Target, an SgcJ/EcaC family oxidoreductase from Saccharothrix: MTSTTTPETGRARNEEVRVREVLDGIVRAWAGKDADAFADAYTKNARMILSDNRFLRGREVIRDAVTEQFATAQRGTTLVQDVVDLRFLQPGVALVITEGGDLSPDDAESAAGSVRATWVLANGLDGWRIAAYQNTPIPDETRPGG

Starting design, an 81-residue minibinder: GMSWDDFLDFLDELIAEAFEELMDEADDEDDEDDRVDALLYIAQGANKALNYYERNPNLDDDEIQEEVQEIFEELMEEMRS

The predicted pose of the binder on its target:
């Protein structure tokens, strides 16, 4: 049986931190209504599928959508992202699964905003950026639907 | 029903297989758009599989595995079309 307590383990830990920092940056950009910072976290040709059936192709389309979102929202919301799985598909490609969503500050215990999201990030010359994103509502199996 | 750990192990195998296949196809073209589309399909497949698992707590391992395989096969066909 071969031990794997090598520099490879340390390098993977460092990249995990960098990947998590990208997700933290999204949370900060959302909280600050910073559409430029939000969009710049994505690759130029990123794909984003949202639970309301919007399919956004490209960083600039994402920037426009988030800009519009921030302009029409009267109050800020908080993104909650609990990382439930993070793995590297190869050294420069990470897959992350999160649970959470866009929560009103007044309704912190509501399950209505709960979504699961899948993120694929790629490490390019400028560092890690989000290449693909999709979210859907988390089903509530403990309470039958009305 | 299928345990969470068993489900994740199965899902990981399907993701790895799909990722290898999609990246081989993207490498034949120096087109970053094709690579990004492939990554989106991986994310979409994983998300649909997780939702199916959670909505079907009483199904057998075989039943879950069969539908999750179909989810990925449909996405692979859609990407290729």
């Amino acid at each position: 049986m071969t031990s794997t307590t090598t520099p490879e383990t340390g390098r993977a830990r460092n990249e995990e931190v960098r990947v998590r920092e990208v997700l933290d940056g999204i949370v900060r950009a959302w909280a600050g209504k910073d559409a430029d910072a939000f969009a710049d976290a994505y690759t130029k040709n990123a794909r984003m599928i949202l639970s309301d059936n919007r399919f956004l192709r490209g960083r600039e389309v994402i920037r426009d959508a988030v800009t519009e979102q921030f302009a029409t929202a009267q109050r800020g919301t908080t993104l909650v992202q609990d990382v439930v799985d993070l793995r590297f598909l190869q050294p420069g490609v990470a897959l992350v699964i999160t649970e959470g969503g866009d929560l009103s500050p007044d309704d912190a215990e509501s399950a209505a905003g709960s979504v699961r999201a899948t993120w694929v990030l790629a490490n390019g010359l400028d560092g890690w950026r989000i290449a693909a994103y999709q979210n859907t509502p988390i089903p509530d199996e403990t309470r039958p639907g009305g | 029903g299928m345990s969470w750990d068993d489900f994740l192990d199965f899902l990981d195998e399907l993701i790895a297989e799909a990722f290898e296949e999609l990246m081989d196809e993207a490498d034949d073209e120096d087109d970053e758009d094709d690579r990004v589309d492939a990554l989106l399909y991986i994310a979409q497949g994983a998300n649909k599989a997780l939702n199916y698992y959670e909505r079907n707590p009483n199904l057998d391992d075989d039943e879950i595995q069969e539908e999750v395989q179909e989810i990925f096969e449909e996405l692979m066909e859609e990407m290729r079309s």

The site lies mostly on the target's strands. From binder helix 1, Asp12 forms a salt bridge with target Arg87, while Ile15 and Phe19 cover a largely nonpolar patch of target Leu89, Gln90, Val93 and Leu95. Binder helix 2 runs from target Asn45 and Arg47, across Val120 and Thr118, to Arg116 and Thr136.

All structures and outcomes here are computed predictions, and none comes from an assay. Each variant is built on and compared with the incumbent, the best design so far, and all substitutions are in the binder.

## Variant 1

With Glu54→Asp, the binder is predicted to bind more strongly than the starting design. On helix 2, Glu54 forms a salt bridge with target Arg116 but also lies near the negatively charged target Glu99. The shorter aspartate keeps the bridge, avoids Glu99 and rests against target Pro139. Reduced repulsion may explain the gain, which comes despite the loss of binder Asn47's hydrogen bond to target Thr136. Asp54 is carried forward.

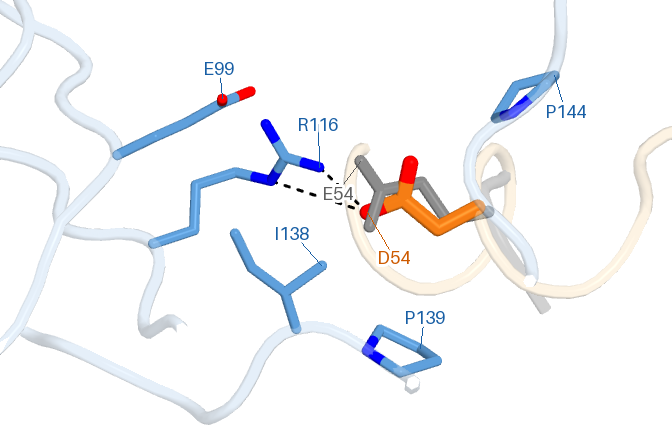
Glu54→Asp, with the old side chain in gray, the new one in orange, and target residues including Glu99, Arg116 and Pro139 in blue. These views use one predicted model apiece and draw its polar contacts as dashes; the text goes by what most predictions agree on, which may be fewer bonds.

## Variant 2

The predicted consequence of Leu39→Trp + Leu40→Phe + Pro57→Asp is weakened binding. On helix 2, Trp39 extends beyond target Val120 to Val93, Ala122 and Ala131, while Phe40 keeps target Arg47, Ile49 and Phe55 but loses Ala132. Binder position 57, in a loop, has no persistent target contact in either form. Two adjacent bulky rings may fit poorly, although the contacts do not identify a cause. The incumbent stays.

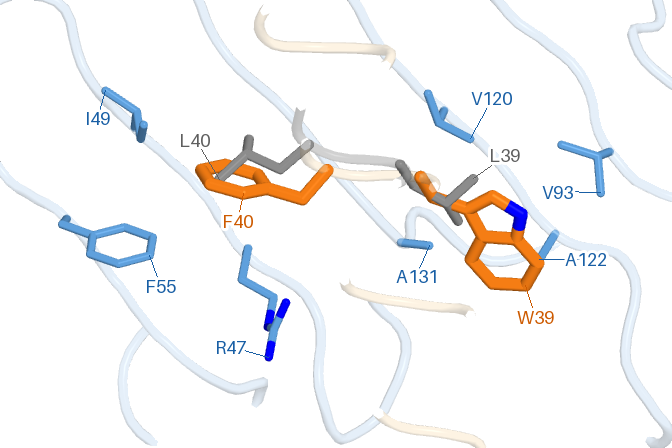
Leu39→Trp + Leu40→Phe beside target Arg47, Ile49, Phe55, Val93 and Val120.

## Variant 3

In the model, Leu11→Gln + Phe19→Trp appears highly unfavorable to binding. The incumbent's Leu11 only grazes target Ile97, whereas its Phe19 lies against target Leu89, Gln90 and Val93. The variant cannot be placed reliably on the target, so its contacts are unknown. A polar residue at 11 could disturb the packing of helix 1, or the larger ring at 19 could overfill its patch. Neither is kept.

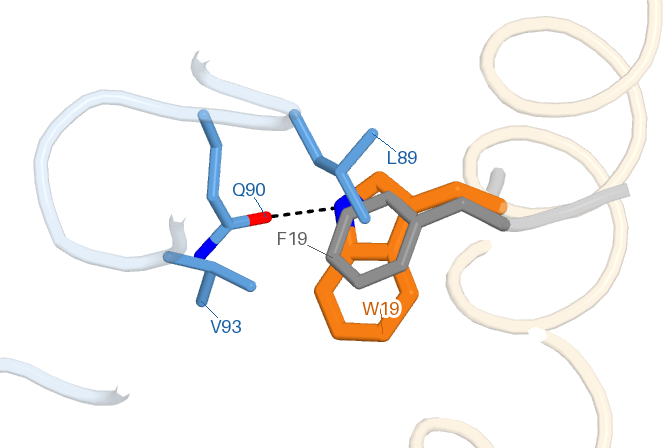
Phe19→Trp with target Leu89, Gln90 and Val93.

## Variant 4

Introduced into the binder, Phe19→Met + Val36→Met severely compromises predicted affinity. Flexible methionines replace both the ring on the patch around target Val93 and the compact helix 2 valine beside target Asn45 and Arg47. No dependable binding mode emerges. Loss of the flat aromatic surface and crowding at binder position 36 are both plausible causes, and the incumbent is unchanged.

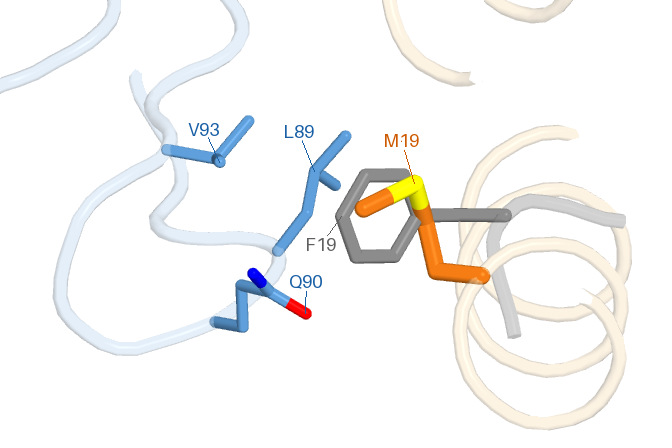
Phe19→Met with target Leu89, Gln90 and Val93.

## Variant 5

With Glu32→Asp + Val36→Leu + Asp54→Glu, the binder is expected to bind far more weakly than the incumbent. Beforehand, binder Glu32 brushes target Asn45, Val36 meets target Asn45 and Arg47, and Asp54 pairs with target Arg116; afterward, the binder's placement is uncertain. Restoring Glu54 reverses the earlier gain, and leucine may be too large at 36, but the effects cannot be separated. The set is discarded.

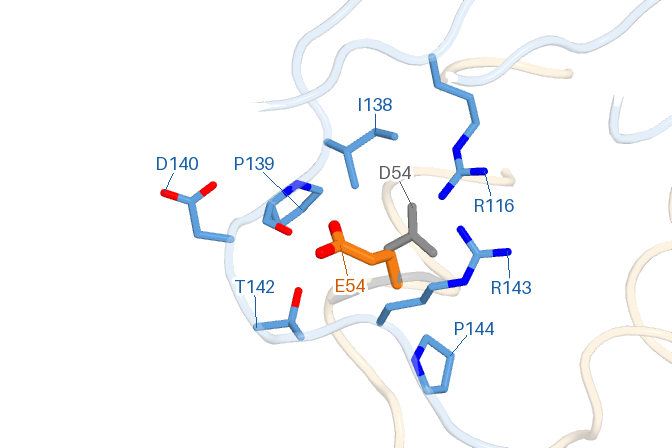
Asp54→Glu, with the variant laid onto the earlier design's pose, near target Arg116, Ile138 and Pro139.

## Variant 6

The computed consequence of Ala43→Pro + Ala46→Ser + Tyr53→Gly is greatly weakened binding. Both alanines sit against target Thr118 in the incumbent, while binder Tyr53 has no lasting target contact. The variant yields no trustworthy complex. Proline interrupts helical hydrogen bonding and glycine loosens the backbone, so a destabilized helix 2 is a reasonable inference. The incumbent stands.

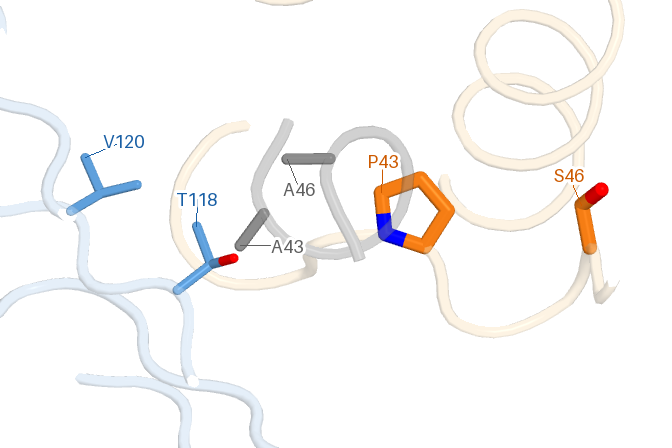
Ala43→Pro + Ala46→Ser, superimposed on the earlier design's pose, with target Thr118 and Val120.

## Variant 7

Placed in the incumbent, Leu11→Pro appears strongly unfavorable to modelled binding. Leu11 makes only marginal contact with target Ile97, yet this single substitution leaves the binder without a well-defined position. The likely cause is that proline distorts helix 1, which presents binder Asp12, Ile15 and Phe19 to the target. Leu11 is retained.

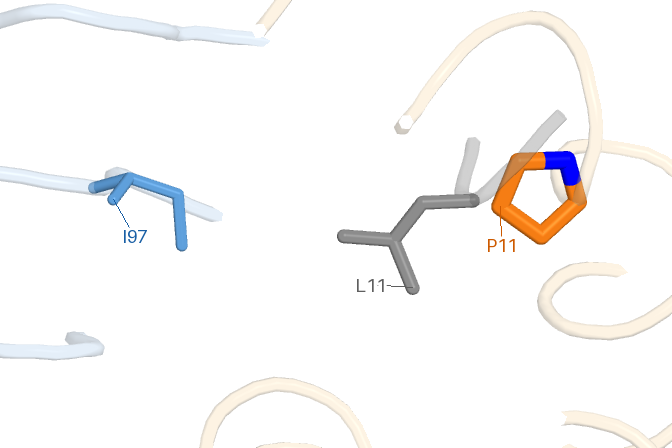
Leu11→Pro beside target Ile97.

## Variant 8

Introducing Val36→Ala improves predicted affinity. Alanine touches the same target residues as valine, Asn45 and Arg47, so the contacts alone do not explain the gain. Alanine favors a helix more than the branched valine does, and its small size may let helix 2 settle more easily. That reading fits the losses in variants containing methionine or leucine here, although both carry other substitutions. Ala36 joins the incumbent.

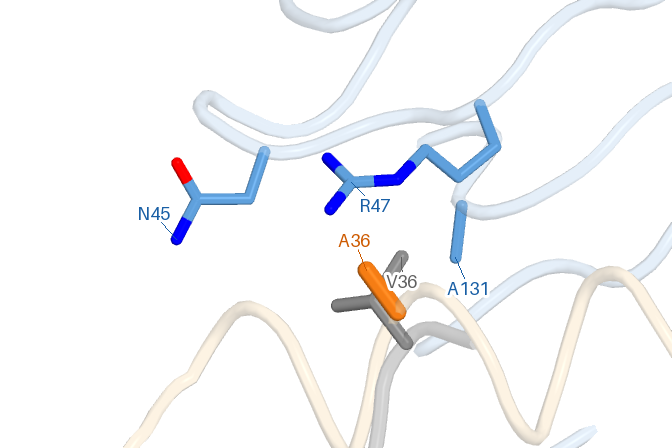
Val36→Ala with target Asn45, Arg47 and Ala131.

## Variant 9

With Ile15→Leu, the binder is predicted to bind about as strongly as the incumbent. Ile15 on helix 1 touches target Leu89 and Leu95, whereas leucine keeps only Leu95. This nonpolar patch seems to tolerate a change in side-chain branching. The incumbent keeps Ile15.

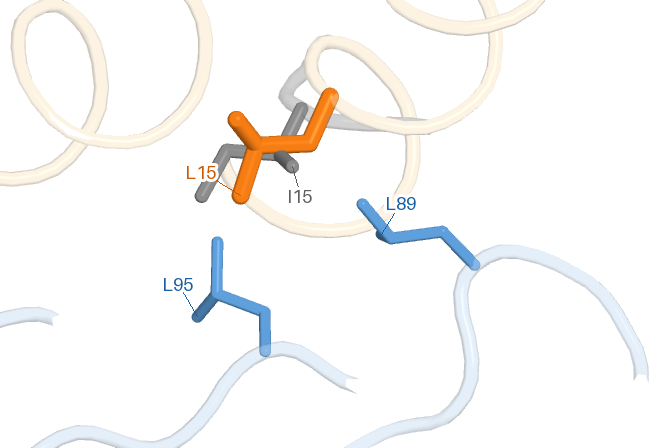
Ile15→Leu with target Leu89 and Leu95.

## Variant 10

The predicted consequence of Ile15→Val is essentially preserved binding. The smaller valine keeps target Leu89 and gives up Leu95, while binder Ile42 gains contact with target Val120. Together with the leucine result, this suggests that position 15 can accept several aliphatic shapes. Ile15 again remains.

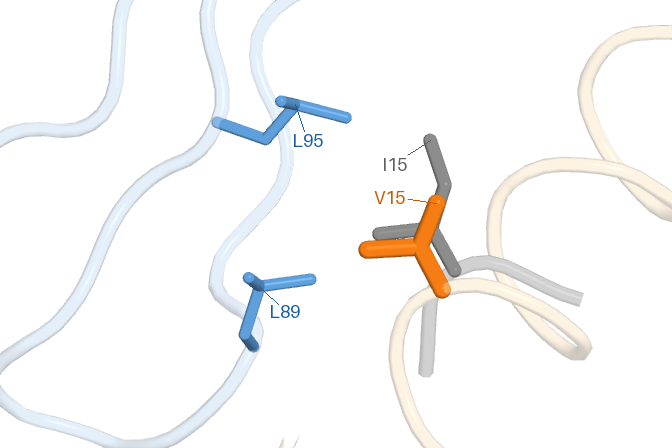
Ile15→Val with target Leu89 and Leu95.

## Variant 11

In the model, Leu14→Val + Ala43→Asn appears favorable to binding. Ala43, midway along helix 2, only skims target Thr118, Val120 and Gln134. Asparagine hydrogen-bonds to the backbone of target Thr118 and Trp119 and to the Thr118 side chain, and fits against Thr118, Val120 and Ala132. Its amide can both donate and accept hydrogen bonds, which suits a strand with accessible backbone groups.

Binder position 14 has no steady target contact before or after, so Asn43 is the likelier contributor, although it is not tested alone. Elsewhere, binder Asp12 no longer lies close to target Asp85, and binder Ala46 replaces Ile15 against target Leu95. Both substitutions are carried forward.

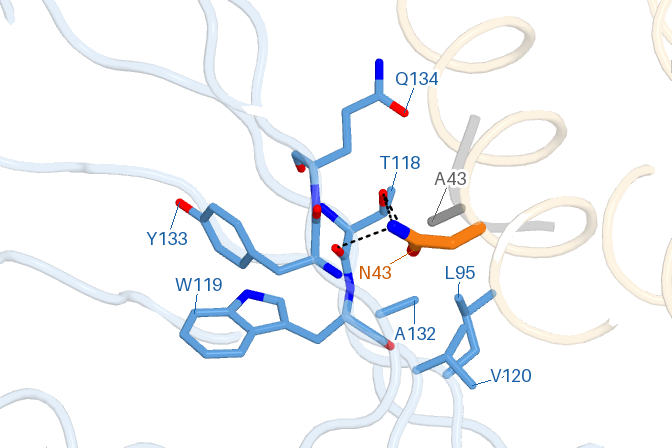
Ala43→Asn among target Thr118, Trp119, Val120, Ala132 and Gln134.

## Variant 12

Introduced into the binder, Asp12→Gly leaves computed affinity about the same. Asp12 rests against target Arg87, which glycine scarcely reaches. Binder Trp4 and Ile15 gain contacts with target Val84 and Leu95, respectively, while binder Asn43 and Ala46 lose some packing. These shifts may cancel, or the aspartate may contribute little. The substitution is not adopted.

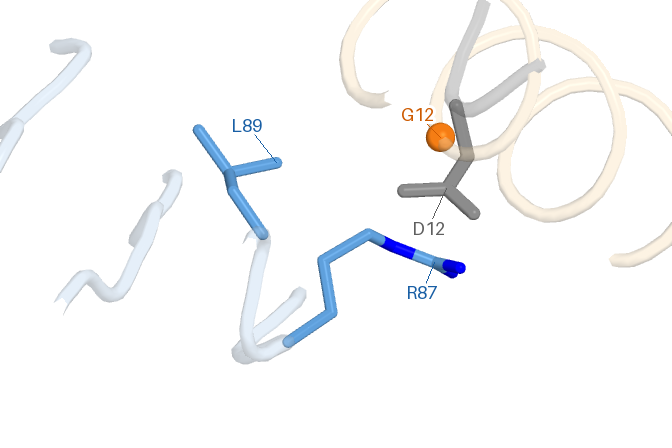
Asp12→Gly with target Arg87 and Leu89.

## Variant 13

With Asn43→Gly + Asn47→Leu, the binder is predicted to bind more weakly than the incumbent. Glycine loses the hydrogen bonds to target Thr118 and Trp119, and leucine loses those from Asn47 to target Thr118 and the Gln134 backbone. Leu47 packs broadly, against target Arg116 through Thr118 and Gln134 through Thr136, but this apparently does not compensate for the lost polar pairing. Both asparagines stay.

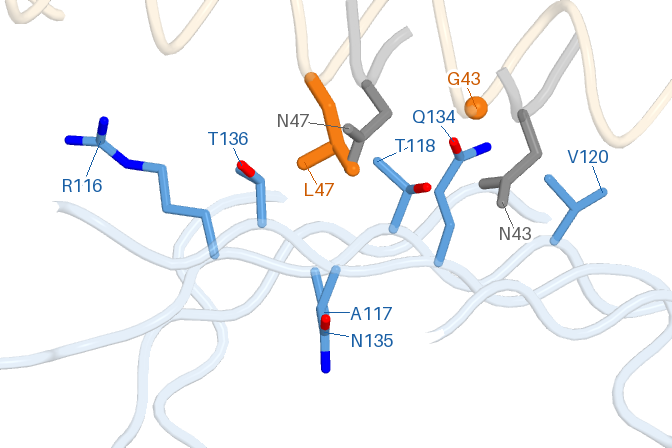
Asn43→Gly + Asn47→Leu with target Arg116, Thr118, Val120, Gln134 and Thr136.

## Variant 14

The modelled consequence of Phe19→Arg + Leu40→Ser is sharply weakened binding. In the incumbent, Phe19 meets target Gln90 and Val93, and Leu40 meets target Arg47, Ile49 and Phe55. The variant's contacts cannot be assigned with confidence. A charge beside target Val93 is a plausible liability, and the other variants lacking Phe19 also fare badly, but serine may share responsibility. The incumbent is retained.

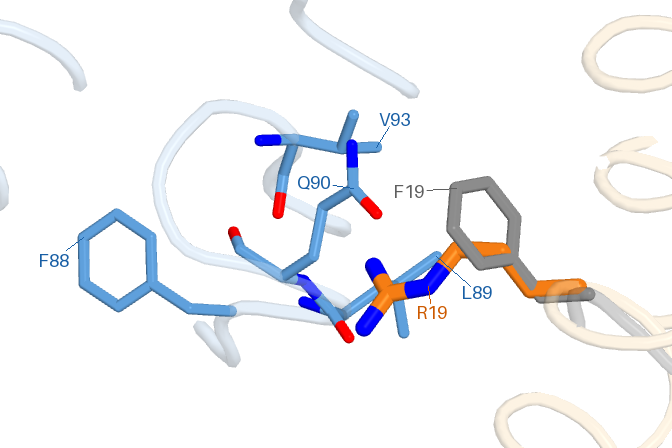
Phe19→Arg, overlaid on the earlier design's pose, with target Phe88, Leu89, Gln90 and Val93.

## Variant 15

Placed in the incumbent, Leu39→Phe + Leu40→Asn appears favorable to predicted binding. Phe39 keeps target Val120 and Ala131 and adds Val93. Asn40 keeps target Arg47 but releases Ile49 and Phe55, and binder Asn43 gains packing against target Trp119. The phenyl ring may fill the nonpolar surface better than leucine, while a large hydrophobic residue at 40 seems dispensable. The contrast with the earlier Trp39 and Phe40 pair suggests a limit on bulk here. Both substitutions enter the incumbent.

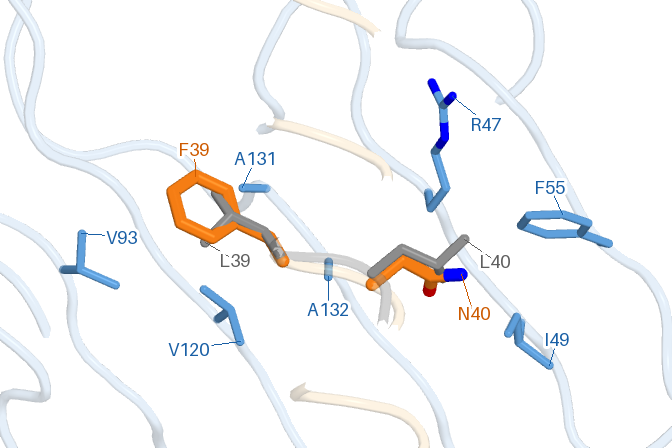
Leu39→Phe + Leu40→Asn with target Arg47, Ile49, Phe55, Val93, Val120 and Ala131.

## Variant 16

Introducing Phe39→Thr + Asn43→Leu severely compromises expected affinity. Threonine reaches only target Val120, losing Val93 and Ala131. Leucine covers much of the same surface as Asn43 but makes none of its hydrogen bonds, and the salt bridge from binder Asp33 to target Arg47 also disappears. The drop probably reflects lost nonpolar coverage, lost strand hydrogen bonds, or both. Neither substitution is kept.

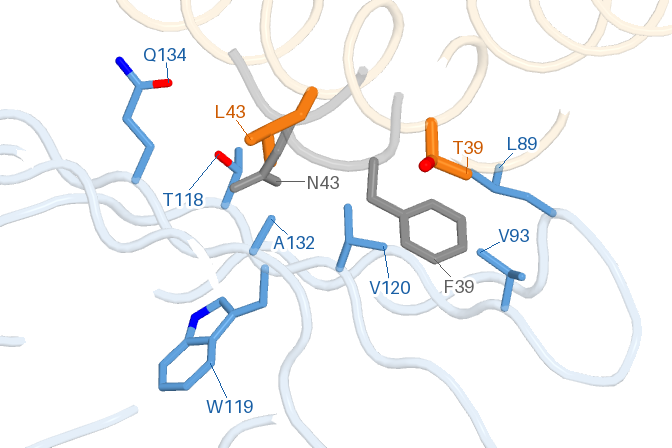
Phe39→Thr + Asn43→Leu with target Val93, Thr118, Trp119, Val120 and Ala132.

## Variant 17

With Asp12→Tyr + Glu32→His + Asp54→Ile, the binder is predicted to bind more strongly than the incumbent. Tyr12 exchanges a salt bridge with target Arg87 for a hydrogen bond to target Asp85, and lies across Arg87, Leu89 and Leu95. His32 loses the hydrogen bond to target Asn45. Ile54 leans on target Arg116, without the former salt bridge or Pro139 contact.

Binder Asn47 regains its hydrogen bond to target Thr136, while binder Asp33 loses its bridge to target Arg47. Tyrosine's ring and hydroxyl seem well matched to a mixed nonpolar and charged surface, but no substitution is isolated. All three are carried forward.

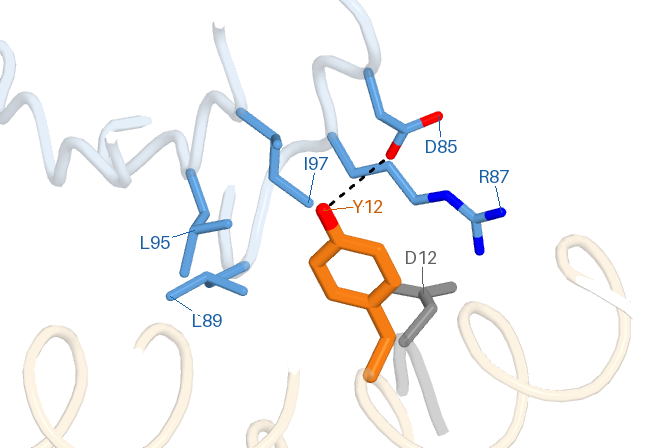
Asp12→Tyr with target Asp85, Arg87, Leu89, Leu95 and Ile97.

## Variant 18

The predicted consequence of Ala46→Phe is greatly weakened binding. Ala46 on helix 2 lightly touches target Leu95 and Thr118, and with phenylalanine no reliable complex is obtained. Light contact need not mean spare room: the ring probably cannot fit between helix and sheet. Ala46 remains.

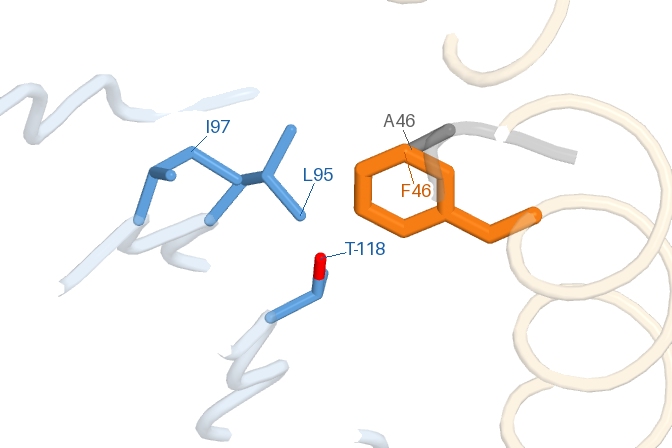
Ala46→Phe with target Leu95, Ile97 and Thr118.

## Final design and target preferences

The best design overall is variant 17: GMSWDDFLDFLYEVIAEAFEELMDEADDEDDHDDRADAFNYINQGANKALNYYIRNPNLDDDEIQEEVQEIFEELMEEMRS

It carries Asp12→Tyr + Leu14→Val + Glu32→His + Val36→Ala + Leu39→Phe + Leu40→Asn + Ala43→Asn + Glu54→Ile. Its interface is modelled with confidence, and it is predicted to bind far better than the starting design.

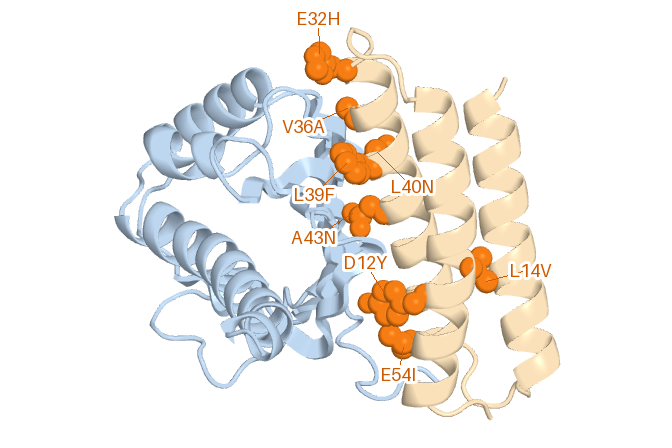
The final complex, with the target in pale blue, the binder in pale orange, and side chains that differ from the start as orange spheres.

The predictions favor a binder that combines nonpolar coverage with hydrogen bonds to the target's strands. Binder Tyr12, Phe19 and Phe39 spread aromatic rings over target Leu89, Val93, Leu95 and Val120, supported by isoleucine, leucine or valine at binder position 15. Binder Asn43, Asn47 and Asn51 supply short amides that bond to target Thr118, Trp119, Gln134 and Thr136. Binder Asp9 and Asp37 pair with target Arg87 and Arg47, respectively. Evidence for the aromatic and amide choices comes from combined substitutions and modelled contacts, so their individual weights are uncertain.

The predictions also favor alanine at binder positions 36 and 46, and a residue at 54 that meets target Arg116 without bringing negative charge close to Glu99. Binder position 40 can be polar. They disfavor proline within either interface helix, a large ring at 46, and combinations that replace Phe19, enlarge position 36 or remove the hydrogen bonds of Asn43.